Side-chain changes in a nanobody against Mediator subunit 26

The surface covered by this nanobody was a largely helical face of Mediator of RNA polymerase II transcription subunit 26, from Obtectomera, where charged and polar side chains lay beside nonpolar ones. All structures and binding outcomes here were computed, and none has experimental support.

Target sequence, possibly one domain of the protein: MSNNAHELSNRLLNALDNNYNVVDMHTVNEIISVLERINITKELLETTRLGKHVNELRRKTTDPTLARRAKVLVKRWRDLVIPSVASPGHTGTMIN

Starting nanobody, 112 residues: EVQLVESGGGLVQAGGSLRLSCVASGITNETIYQAWYRQPPGNERDWVATIRGDRIKYADSVKGRFTVSRDNAKNTLYLQMNSLEPEDTATYYCWDYQQFIWGQGTLVTVSS

Predicted starting complex, target first:
């Protein structure tokens, strides 16, 4: 039931202060664990602020384990939103 | 907080040119990874071009007519649009792949 990316985003943000310092580590860890398990769609990443909040967490947190988990999530999500491209051996839609 | 603001849209006759700007505020130290998209009236958003570091890629429909460039000192991404056609009419958006944010968009209307 990944039924509400808005809800996950709000819960995550409420566990952080205005500078993305962790106020409630248990909630942050719970939300990150949920995000690691579910298949967030490209559409949800493009229409919610979840991606922004997790990326800011990655950038600003001083907890190295949390930063690593956020980095993995952000990389996975970035790959979802990037347009499909032809390989270097195929002439396709993208040119340098 | 990082924000993207597009500007430079307007009304132009077919064959004309426009240059769009996307200014990013709230500077980060990460490699630039940004794109231009456009949404024609009543249609879905289409990819136009992407810049990642020094690498730039274009959709086939705009290759040779559109050019992406950056002014790193101003943290501004540009889209130079030449040989505009009525089919280029759309709201143009800037997207940041690292921040997962859109700009507000700038409307380009190409009259025949």
């Amino acid at each position: 039931m990944s039924n509400n990316a808005h809800e996950l985003s709000n819960r995550l943000l409420n566990a952080l202060d205005n500078n993305y310092n962790v106020v409630d580590m248990h909630t942050v860890n719970e939300i990150i664990s949920v995000l690691e398990r579910i298949n967030i769609t490209k559409e949800l990443l493009e229409t919610t602020r979840l991606g922004k909040h997790v990326n800011e967490l990655r950038r600003k947190t001083t907890d190295p384990t949390l930063a690593r988990r956020a980095k993995v999530l952000v990389k996975r999500w970035r790959d979802l939103v990037i347009p499909s491209v032809a390989s270097p051996g195929h002439t396709g839609t993208m040119i340098n | 907080e990082v924000q993207l603001v597009e500007s430079g849209g307007g009304l132009v006759q077919a064959g004309g040119s426009l240059r769009l700007s996307c200014v990013a505020s709230g500077i980060t130290n990460e490699t630039i990874y940004q794109a231009w998209y456009r949404q024609p009236p009543g249609n879905e958003r289409d990819w136009v071009a992407t810049i990642r570091g020094d690498r730039i890629k274009y959709a086939d429909s705009v290759k040779g007519r559109f050019t992406v460039s950056r002014d790193n000192a101003k943290n501004t991404l540009y889209l130079q649009m030449n040989s505009l056609e009525p089919e280029d009419t759309a709201t143009y958006y800037c997207w940041d792949y690292q921040q997962f944010i859109w700009g507000q968009g700038t409307l380009v209307t190409v009259s025949s």

Numbering runs sequentially along each chain and follows no antibody scheme. At the start, the binder's CDR3 lay against the target from Glu46 to Pro83, helped by CDR1 and several framework residues. Each mutant carried one change to the binder and was compared with the baseline, meaning the best design up to that point.

The first mutant was Phe100Arg, and its predicted affinity for the target worsened sharply. Phe100, in CDR3, had rested against the target's Gly51, Val74, Trp77 and Arg78, whereas the arginine form could not be placed reliably. A flexible, charged side chain was probably a poor substitute for a flat nonpolar ring there. The baseline stayed as it was.

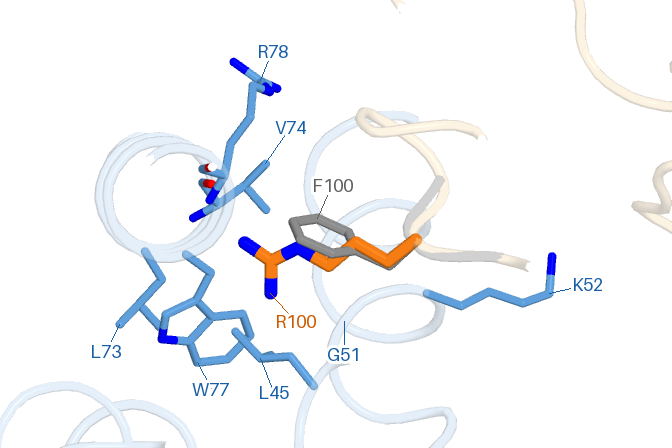
Phe100Arg laid onto the earlier pose near target Gly51, Val74, Trp77 and Arg78, with the old side chain gray, the new one orange and target residues blue. The close-ups each come from a single predicted structure, whose polar contacts are dashed; the text follows the consensus of the predictions, so the two can differ.

Against the target, the Ala59Tyr form was predicted to perform on a par with the baseline. Neither side chain at this CDR2 position held a steady contact. The pose shifted, bringing the binder's Tyr37 and Trp95 against target Ile82 and giving Gln99 a backbone hydrogen bond to target Arg49. In exchange, salt bridges to target Lys52 and Arg58 were lost, along with the contact between binder Tyr33 and target Arg78. These effects may have cancelled, and alanine stayed.

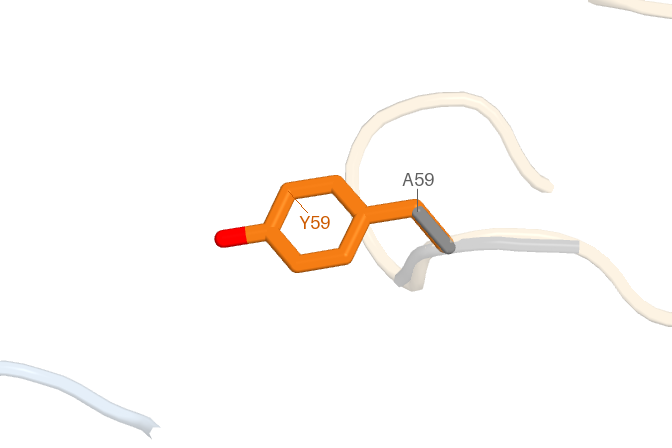
Ala59Tyr, with the old binder laid onto the new pose and no target residue close enough to draw.

By the model's reckoning, Tyr97His was about as good a binder as the baseline. This CDR3 tyrosine had covered the target's Val81, Ile82 and Pro83, while histidine made a backbone hydrogen bond to Arg78 instead. As the pose shifted, the binder's Tyr37 and Trp95 reached Ile82, perhaps making up for the lost coverage. The salt bridges to target Lys52 and Arg58 broke, and binder Glu30 came near the like charge of target Glu56. The change was not kept.

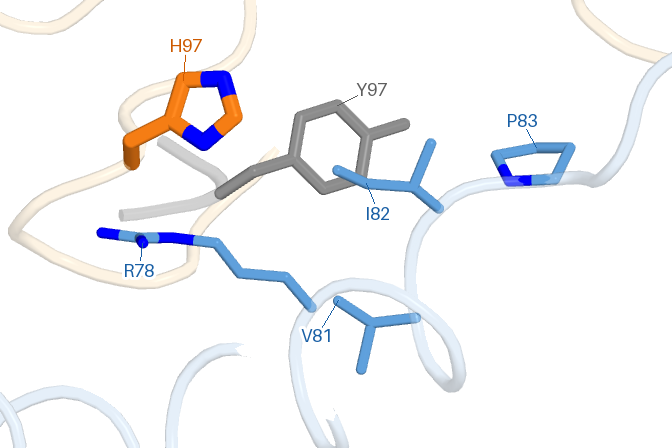
Tyr97His beside target Arg78, Val81, Ile82 and Pro83.

The binder bearing Thr28Gly performed like the baseline in the prediction. Glycine generally makes a loop more flexible, and the pose did move, but neither residue at this CDR1 position made lasting contact with the target. Threonine stayed.

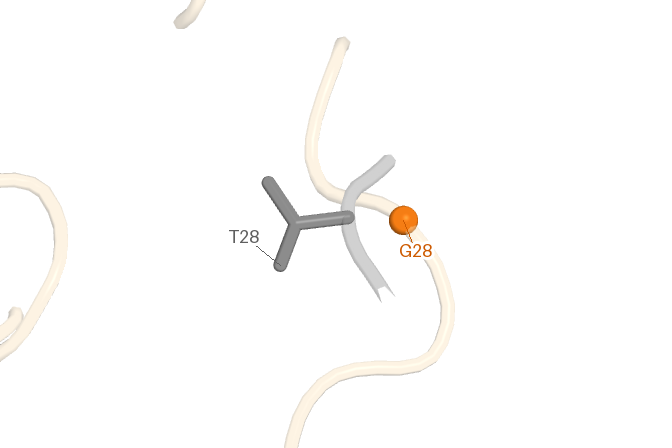
Thr28Gly, with the old binder laid onto the new pose and no target residue within drawing range.

Next came Glu30Asn, for which computed affinity worsened. Glu30, in CDR1, had formed a salt bridge with the target's Arg58, and the neutral asparagine left the binding arrangement uncertain. Losing the charge pair was a plausible cause, although earlier mutants had shed that bridge at no net cost, so it may not have been the whole explanation. Glutamate was retained.

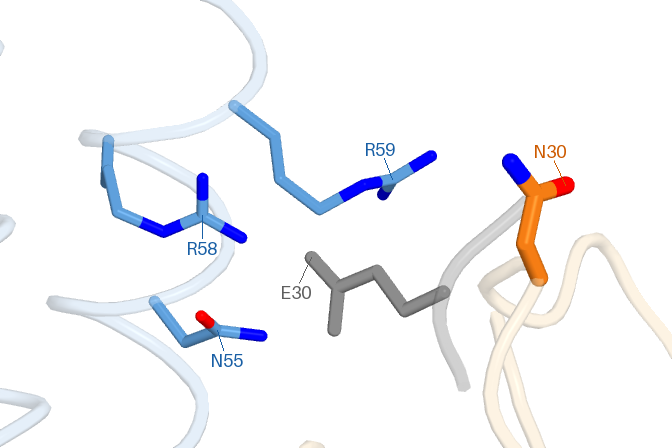
Glu30Asn near target Asn55, Arg58 and Arg59.

The Gln98Thr form was expected to bind about as well as the baseline. This CDR3 position traded a backbone hydrogen bond with target Asn55 for one with Arg78. In the shifted pose, the binder's Tyr33, Trp47 and Phe100 lost touch with target Arg78, Pro83 and Val74, respectively. Backbone bonding may have made the side chain less important here, and the baseline was unchanged.

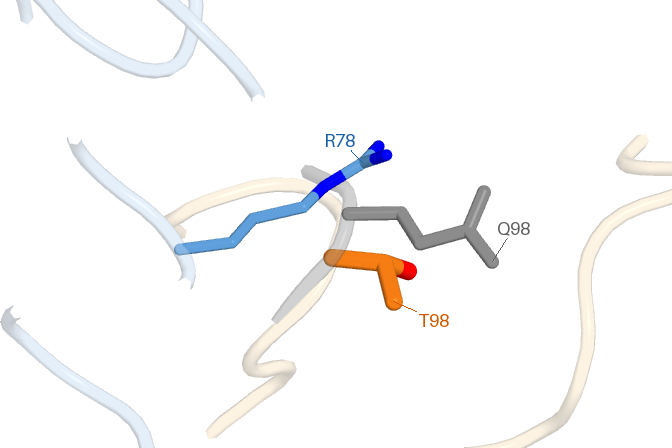
Gln98Thr beside target Arg78.

The model rated Tyr97Gln as roughly equal to the baseline. In place of tyrosine's contacts with target Val81, Ile82 and Pro83, glutamine lay against Asn55 and hydrogen bonded to it, as suits a pair of amides. The nanobody adopted a different pose, however, so the tie did not show that glutamine could do tyrosine's job in the original one. Tyrosine stayed.

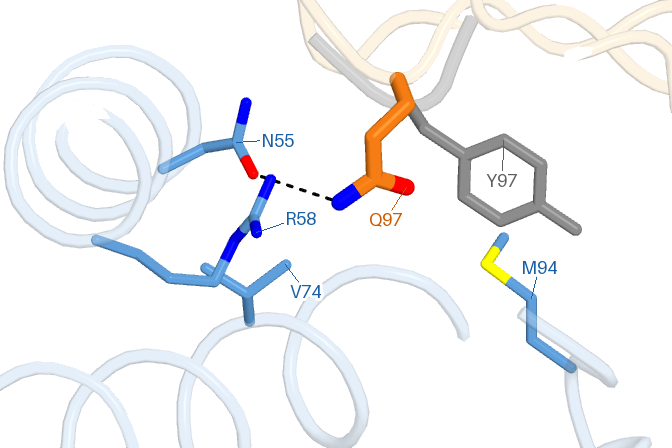
Tyr97Gln, with the old binder laid onto the new pose, near target Asn55, Arg58, Val74 and Met94.

The binder bearing Arg52Ile outperformed the baseline by a wide predicted margin. The CDR2 arginine had found no steady partner, whereas isoleucine settled against the target's Ile82 as the pose shifted. A compact hydrophobic side chain probably matched that nonpolar spot better than a long charged one. This mutant became the baseline, in which the binder's Phe100 also touched target Val81 and its Lys57 lay against target Ala86.

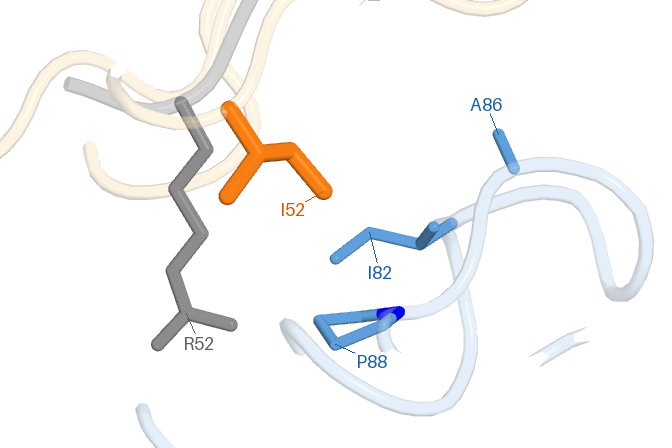
Arg52Ile beside target Ile82, Ala86 and Pro88.

With Phe100Ser, predicted affinity fell steeply. The phenylalanine had been in contact with the target's Gly51, Val74, Trp77, Arg78 and Val81, and with serine the model found no dependable arrangement. A small polar side chain presumably left most of that space unfilled. The change was discarded.

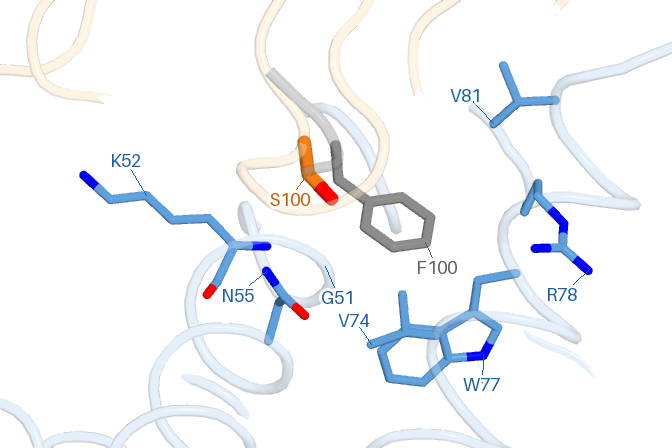
Phe100Ser among target Gly51, Val74, Trp77, Arg78 and Val81.

Against the target, the Ile52Tyr form was computed to perform worse than the baseline. The pose shifted, and tyrosine met target Pro88 while giving up isoleucine's contact with Ile82. Since arginine had also missed Ile82, the likely requirement was a nonpolar side chain of the right size to sit against it. Ile52 was kept.

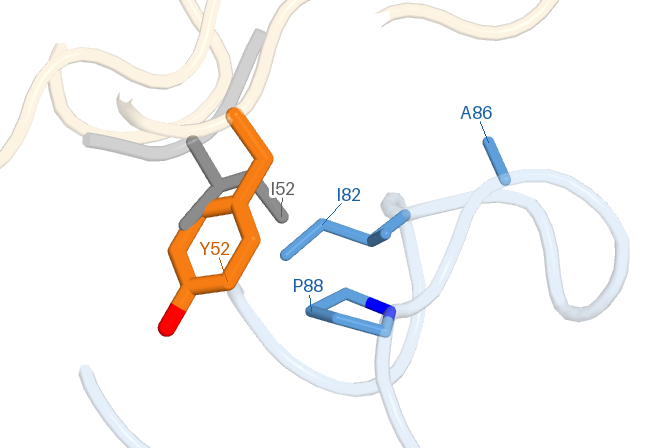
Ile52Tyr near target Ile82, Ala86 and Pro88.

By the model's reckoning, Phe100His was a much weaker binder than the baseline. No trustworthy pose replaced the one in which phenylalanine sat among target Gly51, Val74, Trp77, Arg78 and Val81. Histidine is aromatic but smaller and more polar, which suggested that a ring alone was insufficient. Phenylalanine remained.

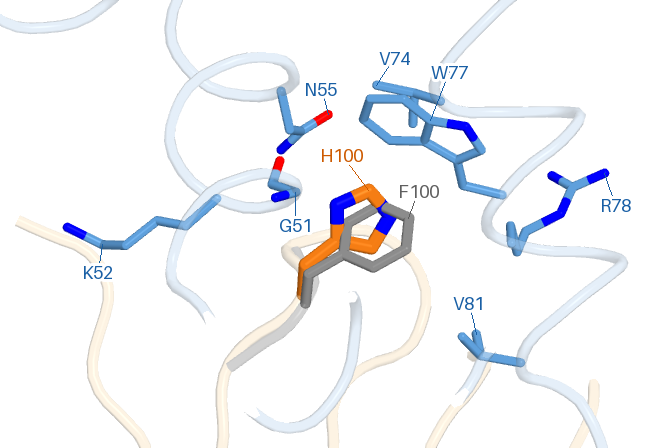
Phe100His laid onto the earlier pose, near target Gly51, Val74, Trp77, Arg78 and Val81.

The binder bearing Phe100Leu fell far short of the baseline in the prediction. Leucine preserved the nonpolar character next to target Val74, Trp77 and Val81, yet this complex could not be modelled with confidence either. Taken with arginine, serine and histidine, it implied that the site needed phenylalanine's size, flatness and hydrophobicity together. The baseline held.

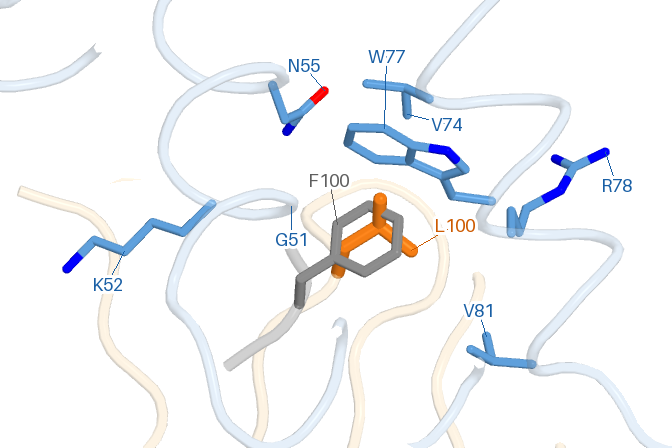
Phe100Leu among target Gly51, Val74, Trp77, Arg78 and Val81.

The next change was Ala59Trp, and modelled affinity worsened. The pose moved, but tryptophan, like alanine and tyrosine before it, had no consistent partner on the target. The contacts did not explain the decline, and alanine was retained.

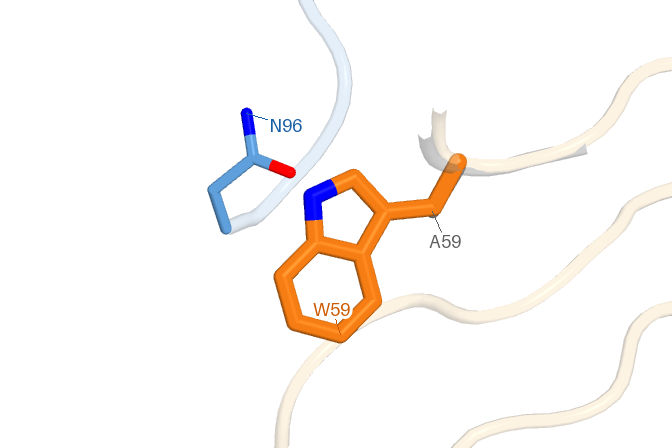
Ala59Trp, with the old binder laid onto the new pose, near target Asn96.

The Lys57Met form was predicted to perform far worse than the baseline. This CDR2 lysine had rested on the target's Ala86, while methionine only grazed Val85 and Met94. The pose shifted, and the binder's Phe100 lost contact with target Val81. Methionine has similar reach but no charged, hydrogen-bonding tip, which may have mattered beside the exposed backbone of the target's loop. Lysine stayed.

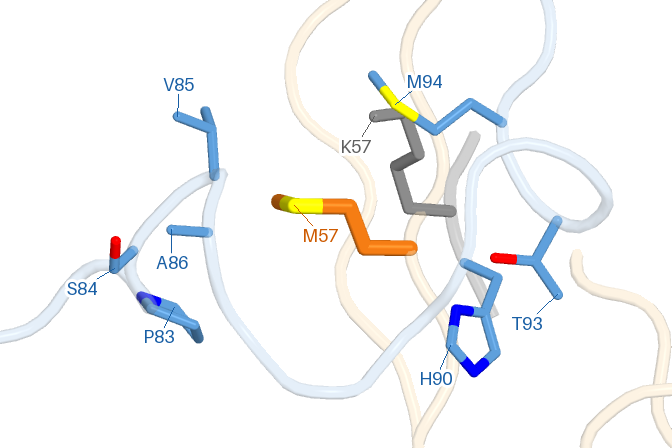
Lys57Met near target Val85, Ala86, His90 and Met94.

The model judged Tyr97Leu a much weaker binder than the baseline. Leucine kept the contact with target Ile82 and made a backbone hydrogen bond to Arg78, but gave up Val81 and Pro83. In the shifted pose, the binder's Tyr37 and Arg45 gained hydrogen bonds to the target backbone at Val81 and Glu46. Meanwhile, binder Ile52, Gln99 and Phe100 lost their links to target Ile82, Asn55 and Val81, respectively.

Histidine and glutamine had been tolerated here, but before Ile52 was introduced. Tyrosine may therefore have mattered more in supporting the newer arrangement, though the differing baselines left that uncertain. It was kept.

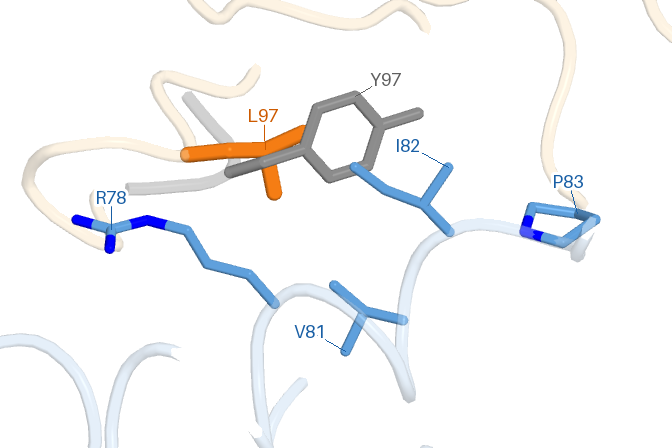
Tyr97Leu beside target Arg78, Val81, Ile82 and Pro83.

The binder bearing Arg55Val outperformed the baseline in the prediction. The CDR2 arginine had only brushed the target's Pro88 and Gly89, whereas valine sat against Pro88. A short nonpolar side chain probably suited the proline ring better than a flexible one with an unpaired charge. The new baseline carried Arg52Ile + Arg55Val.

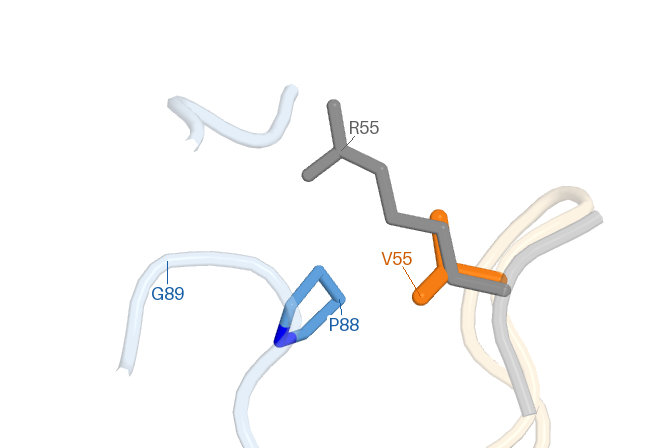
Arg55Val beside target Pro88 and Gly89.

With Gln99Trp, predicted affinity improved greatly. The CDR3 glutamine had hydrogen bonded to target Asn55, while tryptophan spread across Asn55, Glu56 and Arg59. The binder's neighboring Gln98 also exchanged a hydrogen bond with target Arg78 for close packing against it. Polar and charged side chains still offer carbon surface to a broad ring, and this wider coverage probably outweighed the lost hydrogen bonds. The change was carried forward.

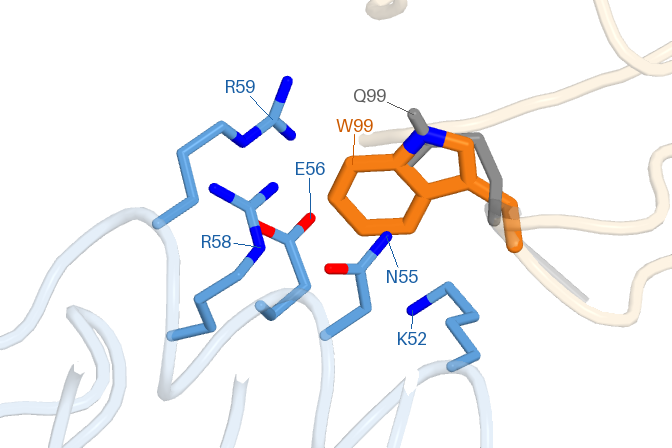
Gln99Trp near target Lys52, Asn55, Glu56, Arg58 and Arg59.

The best design overall was thus Arg52Ile + Arg55Val + Gln99Trp, which had a confidently modelled interface and was predicted to bind far better than the starting nanobody.

Final sequence: EVQLVESGGGLVQAGGSLRLSCVASGITNETIYQAWYRQPPGNERDWVATIIGDVIKYADSVKGRFTVSRDNAKNTLYLQMNSLEPEDTATYYCWDYQWFIWGQGTLVTVSS

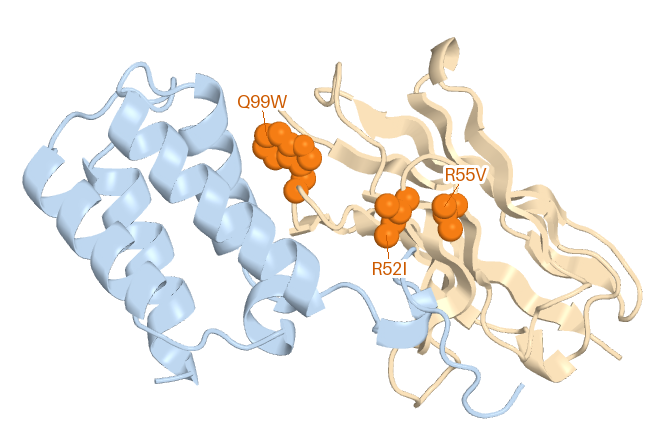
The whole final complex, with the target pale blue, the binder pale orange and the side chains that differ from the start shown as orange spheres.

For this target, the predictions favored two aromatic residues side by side in CDR3. Phe100 finished against the target's Leu45, Gly51, Trp77, Arg78 and Val81 and tolerated none of the replacements tried, while Trp99 covered Asn55, Glu56 and Arg59. Nearby, the binder's Tyr97 spanned target Val81, Ile82 and Pro83, and was best retained once Ile52 was present.

In CDR2, they favored compact nonpolar side chains, with Ile52 against target Ile82 and Pro88 and valine at binder position 55, also by Pro88. Polar groups belonged where they had partners: the binder's Lys57 ended up hydrogen bonded to the target backbone at Ser87 and His90, and its Glu30 paired with target Arg58. The things to avoid on the binder were replacing Phe100, neutralizing Lys57 or Glu30, leucine at 97, tyrosine at 52, unpartnered arginines at 52 and 55, and added bulk at 59, which brought no predicted benefit.